Student: The target is a bacterial isochorismatase-like domain-containing protein: MKEILMVIDMENDFLRKGGALYSGDKARQIIPFIKKKIDAQLKKKQPIIFTRDYHNENDKEFQIFPSHCIKETEGSRIIKELTYALQKPNVYLIEKTRFSAFHNTELENLLQSIAKGQDLKFTVLGVCTNICVYFTAEELRNRDYEVTVYENGVASFDEYAHHHVLEQMASVLGIKVIPYE

The starting design is a 93-residue minibinder: MMTLEEKLKRLKENFEEIKSILEELKKEYEDEEVQLSLDKLIYYLEQFNRAVEKGYDDDDLEQYVDIFFNAVDYLIEYAEENFGDSDAFEILR

This is the structural model for those sequences.
């Protein structure tokens, strides 16, 4: 069994004050927990997959969302607190233009490459709880993967949606939601 | 130090040779860090090749090239620090 840590969209536009879709000061409180999980994963030499939104300026998504995470801008960079991990040999980066990390990405191919015939299970952290985290976690459950989410490892600008979606993850998707480590 | 253009050309023109070297190195080294590094290099090389086949332009390919060669640099530094010799991996540069 390989245990994969997924770190969803921990980018400057979501987490740095002044970012195009800044998720608020409270959302930044998940960063130390995420770093702790990354460090533990690196010590176990288990896989880590970062995702990032990485859009062209004319992406059709911007017809319904403000422009954010534009290619070659500071907004689309992983936050500085976590960049130390990206060079490690068991750490991978998936760039995406939609909410789910599976949609038109290499994620399926990467999971096949990592698995090598072994079963996979996932811990999913990052932002936003009710958007990219939720839609990626749903697609993992559609593939019958075991999924764990930590309440203090995910965040959203919308506190109501954050709590509501965590309940939906547990009751509808069968995700193991841990309130604290 | 190769430019981005030179790196792109190298990966496009030498995909099969580089892949063969990486797979041979996996047979020669049992060190877990080396195995993980080589797996990552093979994955990103194949991702790069799939992107080229799909017709991605050089701007879209840049991040795949950067990730690949940064991973090569990590492996070389690891080998020097842990084996005292990185010669076997320098060919990937």
């Amino acid at each position: 069994m390989k245990e994969i840590l997924m770190v969803i969209d921990m980018e400057n536009d979501f987490l740095r004050k002044g970012g195009a879709l800044y998720s608020g000061d409270k959302a930044r409180q998940i960063i130390p927990f995420i770093k702790k999980k990354i460090d533990a994963q690196l010590k176990k030499k288990q896989p880590i997959i970062f995702t990032r939104d990485y859009h062209n300026e004319n992406d059709k998504e911007f017809q319904i969302f403000p422009s954010h995470c534009i290619k070659e801008t500071e907004g689309s960079r992983i936050i500085k607190e976590l960049t130390y991990a990206l060079q490690k040999p068991n750490v991978y980066l998936i760039e995406k233009t939609r909410f789910s990390a599976f949609h038109n990405t290499e994620l399926e191919n990467l999971l096949q490459s990592i698995a090598k015939g072994q079963d996979l299970k996932f811990t999913v952290l990052g932002v936003c709880t009710n958007i990219c985290v939720y839609f990626t976690a749903e697609e993992l459950r559609n593939r019958d993967y075991e999924v764990t989410v930590y309440e203090n490892g995910v965040a959203s600008f919308d506190e109501y949606a954050h709590h509501h979606v965590l309940e939906q993850m547990a009751s509808v998707l069968g995700i193991k939601v841990i309130p604290y480590e | 130090m190769m430019t981005l253009e030179e790196k792109l050309k190298r990966l496009k023109e030498n995909f099969e040779e580089i892949k063969s070297i990486l797979e041979e190195l996996k047979k020669e080294y049992e060190d877990e860090e080396v195995q993980l590094s080589l797996d990552k290099l093979i994955y990103y090389l194949e991702q790069f090749n799939r992107a080229v086949e799909k017709g991605y332009d050089d701007d879209d390919l840049e991040q795949y090239v950067d990730i690949f060669f940064n991973a090569v640099d990590y492996l070389i530094e690891y080998a020097e620090e842990n084996f005292g010799d990185s010669d076997a991996f320098e060919i990937l540069r």

Where do they meet?

Tutor: The binder's second helix lies across target Pro89, Tyr92 and Leu110, among the charged Lys45, Glu106 and Lys116. Its third helix reaches target Lys71 and Glu95. All structures and binding effects here are computed, not measured.

Student: Binder Glu33 forms a salt bridge with target Lys45 and touches Pro89, while binder Asp39 pairs with target Lys116. Briefly: aspartate in place of Glu33, isoleucine in place of Asp39, and binding?

Tutor: The pair is predicted to impair it greatly. Asp33 keeps the salt bridge but leaves the proline, and Ile39 only grazes target Tyr92, Ser113 and Lys116. Either loss could be responsible.

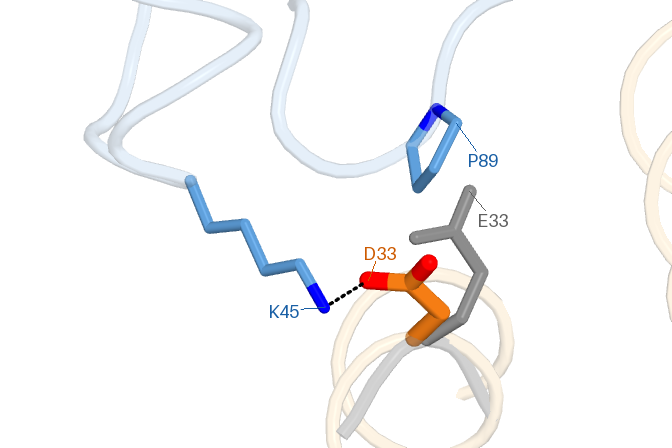
Aspartate in place of Glu33 near target Lys45 and Pro89, with the old side chain gray, the new orange and target residues blue. In every panel, a dashed line is a polar contact in that particular model; some don't hold up in repeat predictions, and the text doesn't count them.

Student: Binder Asp60 pairs with target Lys71. Is serine in place of Asp60 a help, a hindrance, or neither?

Tutor: Neither, really, in the predictions. Serine makes no lasting contact, so that salt bridge seems dispensable.

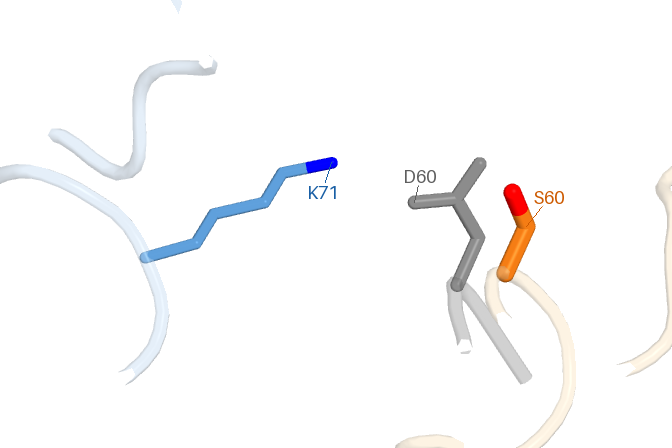
Serine in place of Asp60, with target Lys71.

Student: Binder Arg50 pairs with target Glu106 and touches Asn109; binder Gln63 hydrogen-bonds to target Glu95. Is binding better with lysine in place of Arg50 and histidine in place of Gln63, or not?

Tutor: Not. It's predicted to be worse. His63 keeps the hydrogen bond and Lys50 the salt bridge, but the contact with target Asn109 goes. This mutant alone can't assign blame.

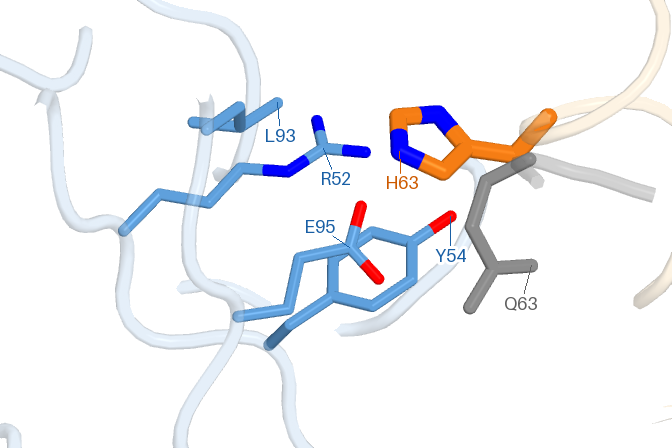
Histidine in place of Gln63, with target Arg52, Tyr54, Leu93 and Glu95.

Student: Binder Glu33 pairs with target Lys45, and binder Tyr43 rests against target Tyr92 and Leu110. I wonder whether lysine in place of Glu33 and glutamate in place of Tyr43 make a weaker binder.

Tutor: Yes, far weaker by prediction, and the mutant can't be placed reliably on the target. Repulsion between the lysines and a charge on a hydrophobic patch are both plausible causes.

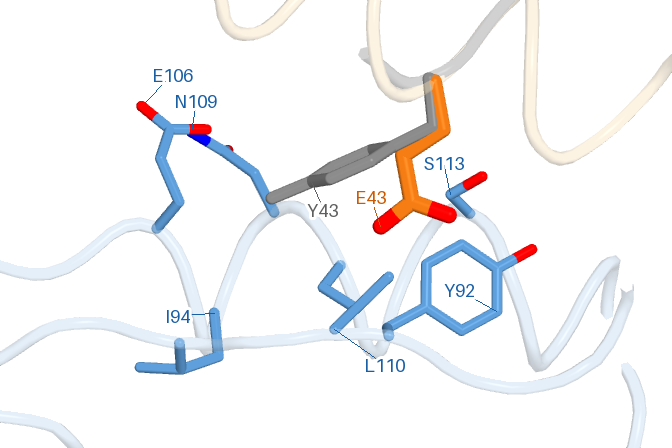
Glutamate in place of Tyr43, overlaid on the parent's pose, with target Tyr92, Glu106 and Leu110.

Student: What's the likely effect of histidine in place of Gln63 alone, opposite target Glu95?

Tutor: A predicted gain in binding, so this becomes the parent sequence. His63 keeps the hydrogen bond and adds packing against target Tyr54, which probably suits its flat ring. Elsewhere, binder Tyr43 gains a hydrogen bond and binder Tyr44 loses one. This points to Lys50 as the problem in the earlier pair.

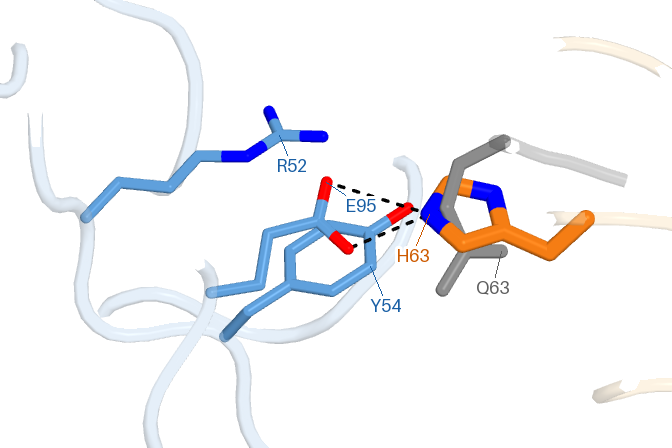
Histidine in place of Gln63, with target Arg52, Tyr54 and Glu95.

Student: Binder Lys26 sits near the like-charged target Lys116, and binder Glu32 leans on target Lys45. Briefly: arginine in place of Lys26, aspartate in place of Glu32, and binding?

Tutor: No real predicted effect. Arg26 still faces a positive charge. Asp32 gains a salt bridge to target Lys45 while binder Asp60 loses its own. The parent sequence stays.

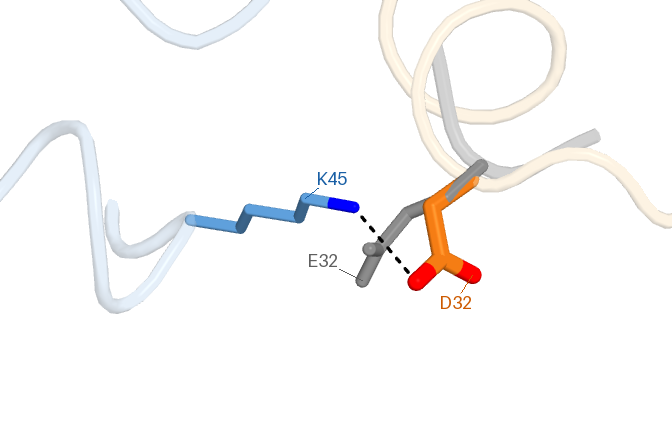
Aspartate in place of Glu32, with target Lys45.

Student: Could you give me your verdict on histidine in place of Arg50, which contacts target Glu106 and Asn109?

Tutor: A large hindrance, as modelled. His50 holds neither partner, and other contacts rearrange. Histidine is short and mostly neutral; since lysine also seems inferior, both arginine's charge and its long, broad side chain probably matter.

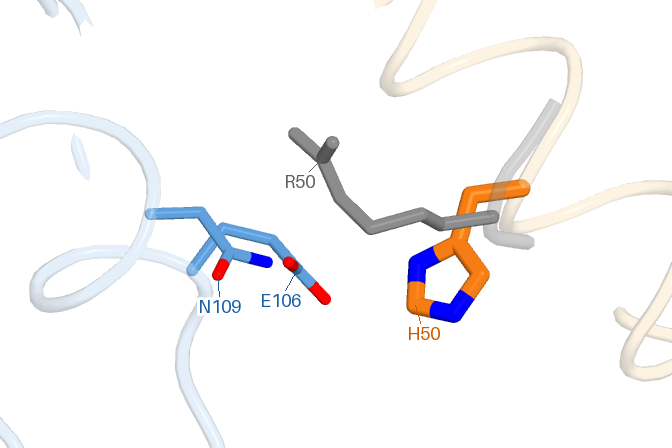
Histidine in place of Arg50, with target Glu106 and Asn109.

Student: Is binding better with tyrosine in place of Asp39, the partner of target Lys116, or not?

Tutor: Not. It's predicted to be far worse, with no dependable bound arrangement. Tyrosine, like isoleucine earlier, adds bulk and removes the negative charge, suggesting that a small acid suits this spot.

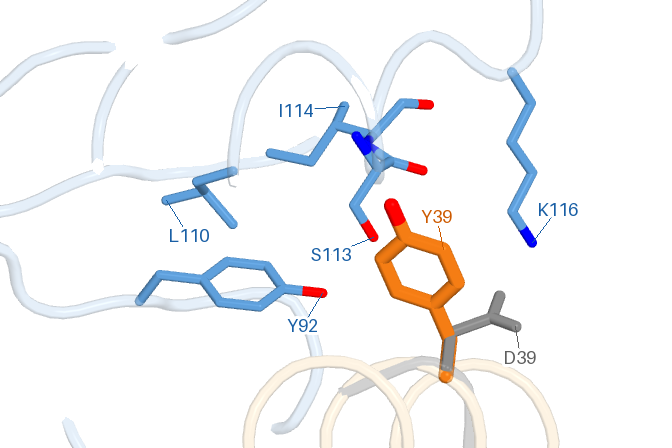
Tyrosine in place of Asp39, overlaid on the parent's pose, with target Tyr92, Ser113 and Lys116.

Student: Binder Tyr43 touches target Tyr92 and Leu110 and hydrogen-bonds to target Glu106, which binder Gln47 also touches. Might phenylalanine in place of Tyr43 and methionine in place of Gln47 weaken binding?

Tutor: Predicted binding is stronger, in fact, and this becomes the parent sequence. Phe43 gives up the hydrogen bond, keeps the packing and adds target Asn109, while Met47 lies against target Glu106. Less polar side chains may fit this patch better, though neither mutation can take sole credit.

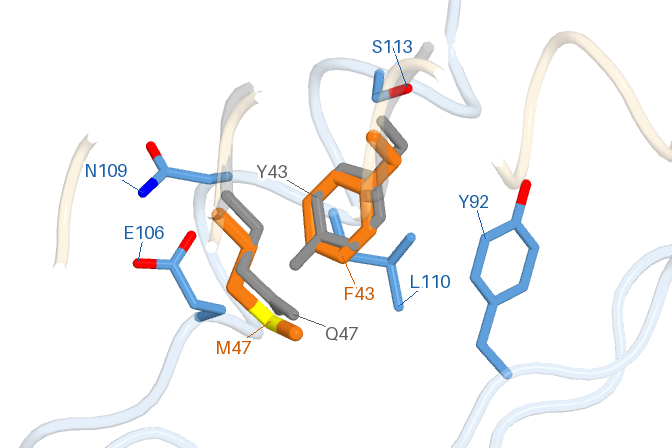
Phenylalanine in place of Tyr43 and methionine in place of Gln47, with target Tyr92, Glu106, Asn109 and Leu110.

Student: What's the likely effect of glutamate in place of Phe43, whose ring meets target Tyr92, Asn109 and Leu110?

Tutor: A large computed loss. Glu43 still touches target Tyr92 and Leu110 and hydrogen-bonds to Ser113, but binder Asp39 loses its salt bridge. Partly burying a charge probably costs more than the new bond repays.

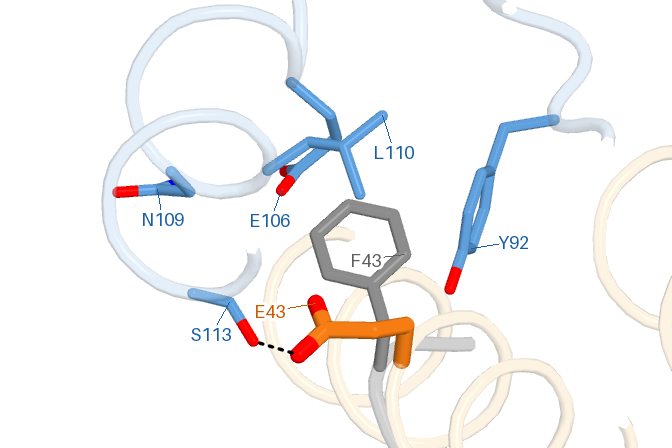
Glutamate in place of Phe43, with target Tyr92, Asn109, Leu110 and Ser113.

Student: Binder Glu62 and Tyr64 have no stable hold on the target. Briefly: lysine in place of Glu62, phenylalanine in place of Tyr64, and binding?

Tutor: No appreciable effect is predicted. Although they flank binder His63, neither new residue engages the target.

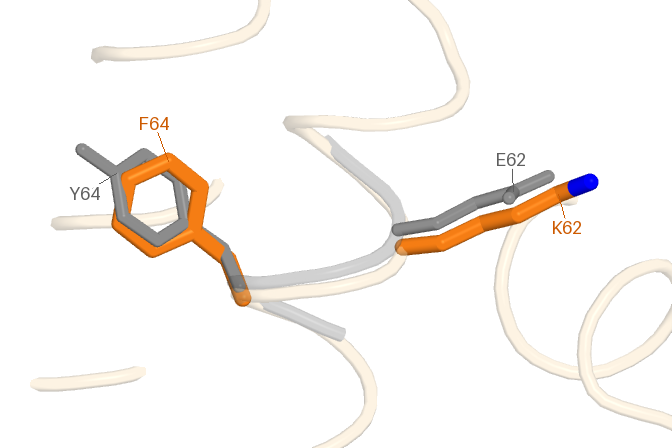
Lysine in place of Glu62 and phenylalanine in place of Tyr64.

Student: Your verdict on phenylalanine in place of Tyr64 with alanine in place of Ser86, a loop residue also off the interface?

Tutor: Neither help nor hindrance, as computed. Both remain without a target partner.

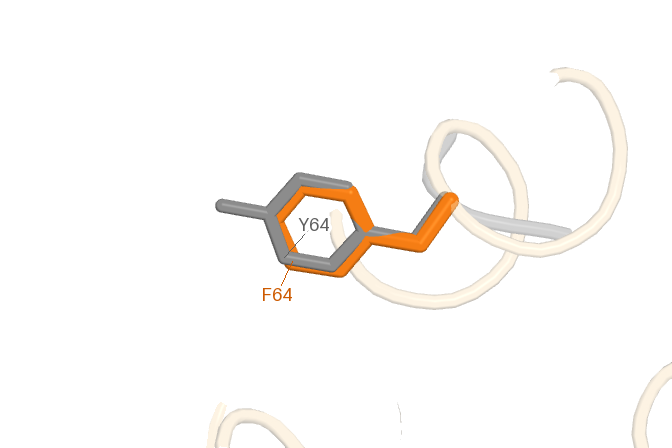
Phenylalanine in place of Tyr64.

Student: Is binding better with just phenylalanine in place of Tyr64, or not?

Tutor: Not better; essentially unchanged in the model. The ring makes no lasting contact, so its hydroxyl seems irrelevant to the interface.

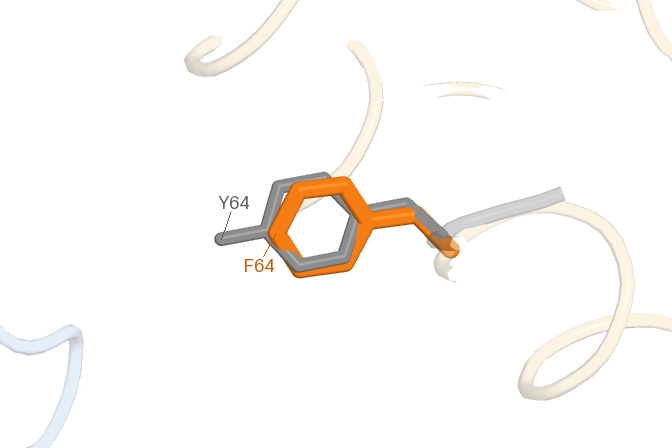
Phenylalanine in place of Tyr64, with no target residue nearby.

Student: Binder Ser37 only brushes target Pro89. Would alanine in place of Ser37 make a weaker binder?

Tutor: Not weaker, just about equivalent by prediction. Alanine skims the same proline, probably too lightly to matter.

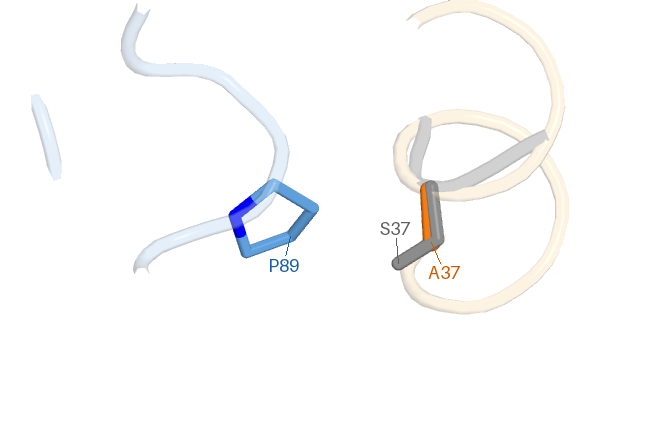
Alanine in place of Ser37, with target Pro89.

Student: What's the likely effect of aspartate in place of Glu13 and lysine in place of Glu62? Neither glutamate has a regular target partner.

Tutor: No real change is expected. The replacements find no partner either.

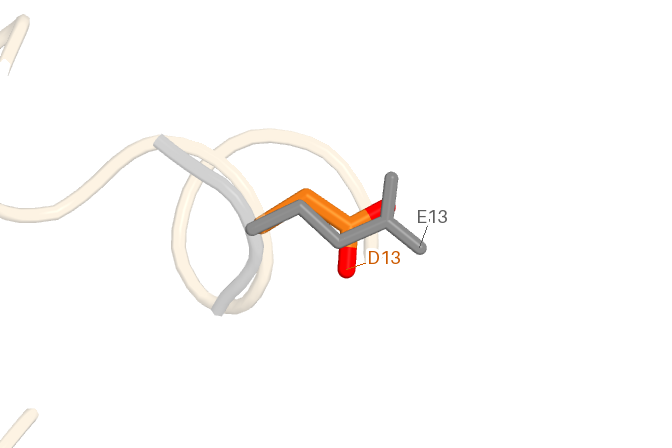
Aspartate in place of Glu13.

Student: Briefly: phenylalanine in place of Tyr64 and lysine in place of Asp87, both outside the interface, and binding?

Tutor: No predicted effect to speak of. Both stay out of contact, so the reversed charge is presumably too remote to count.

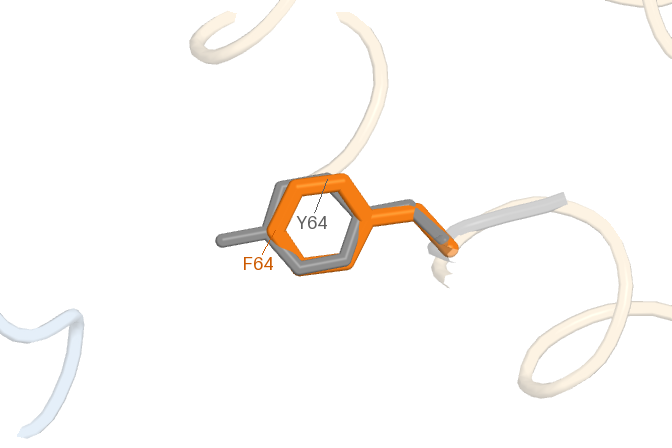
Phenylalanine in place of Tyr64, seen close up.

Student: Are lysine in place of Glu62 and proline in place of Ile91, likewise out of contact, a help or a hindrance?

Tutor: Neither, the predictions say, and neither engages the target. Proline disrupts helices, but may be tolerated this near the chain's end.

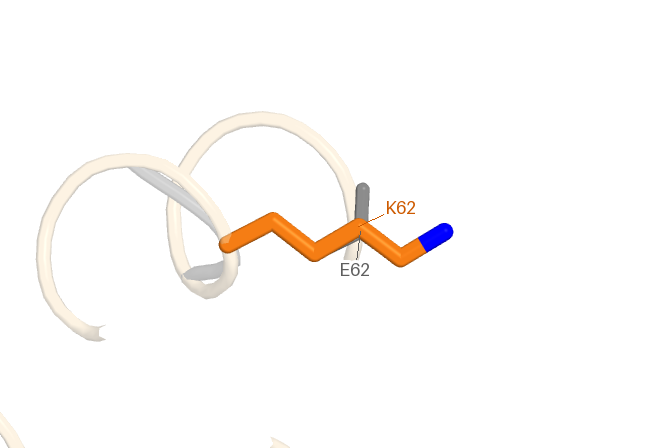
Lysine in place of Glu62.

Student: Is binding better with glutamine in place of Glu32, which leans on target Lys45?

Tutor: Not better; about the same, as modelled. Glutamine keeps that contact, so charge seems unimportant here, as the aspartate mutant also suggests.

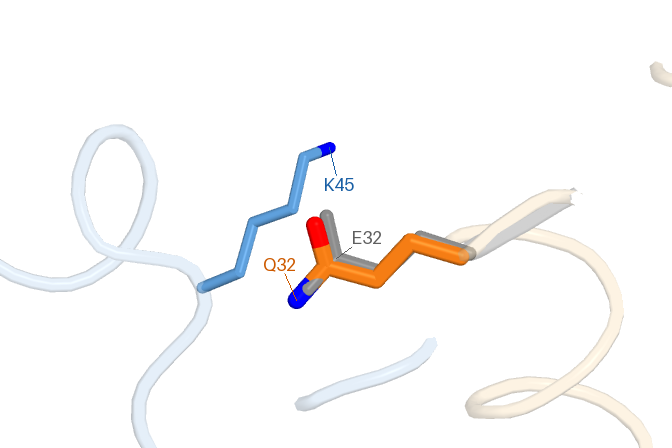
Glutamine in place of Glu32, with target Lys45.

Student: Which design comes out best overall?

Tutor: The one carrying Phe43, Met47 and His63, predicted to bind far better than the start: MMTLEEKLKRLKENFEEIKSILEELKKEYEDEEVQLSLDKLIFYLEMFNRAVEKGYDDDDLEHYVDIFFNAVDYLIEYAEENFGDSDAFEILR

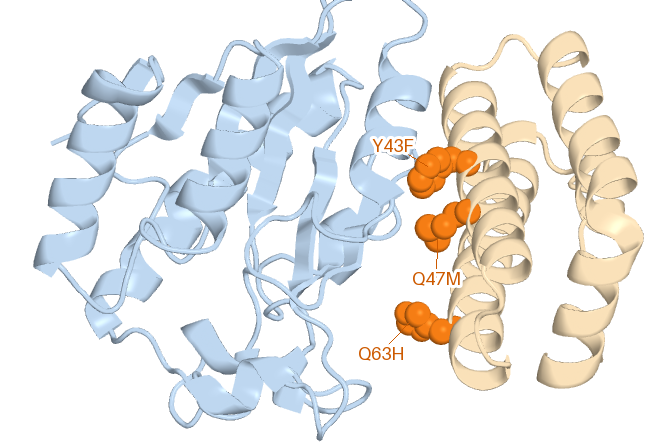
The whole final complex, target pale blue and binder pale orange, with side chains that differ from the start as orange spheres.

Student: So what does this target want from a binder?

Tutor: The predictions favor a helix with a hydrophobic center and matched charges on either side. In the center, binder Phe43 covers target Tyr92 and Leu110, with binder Met47 alongside. The flanks call for a small acid at binder position 39 facing target Lys116, and arginine at position 50 facing target Glu106 and Asn109. On the third helix, histidine at position 63 suits target Tyr54 and Glu95.

The best design also retains binder Glu33, Leu36, Lys40, Tyr44 and Tyr74 around target Lys45, Pro89 and Tyr92, though no mutant tests these individually. The predictions argue against an acid at binder position 43, a bulky neutral residue at 39 or a shorter one at 50, and show little to gain from mutations outside the interface.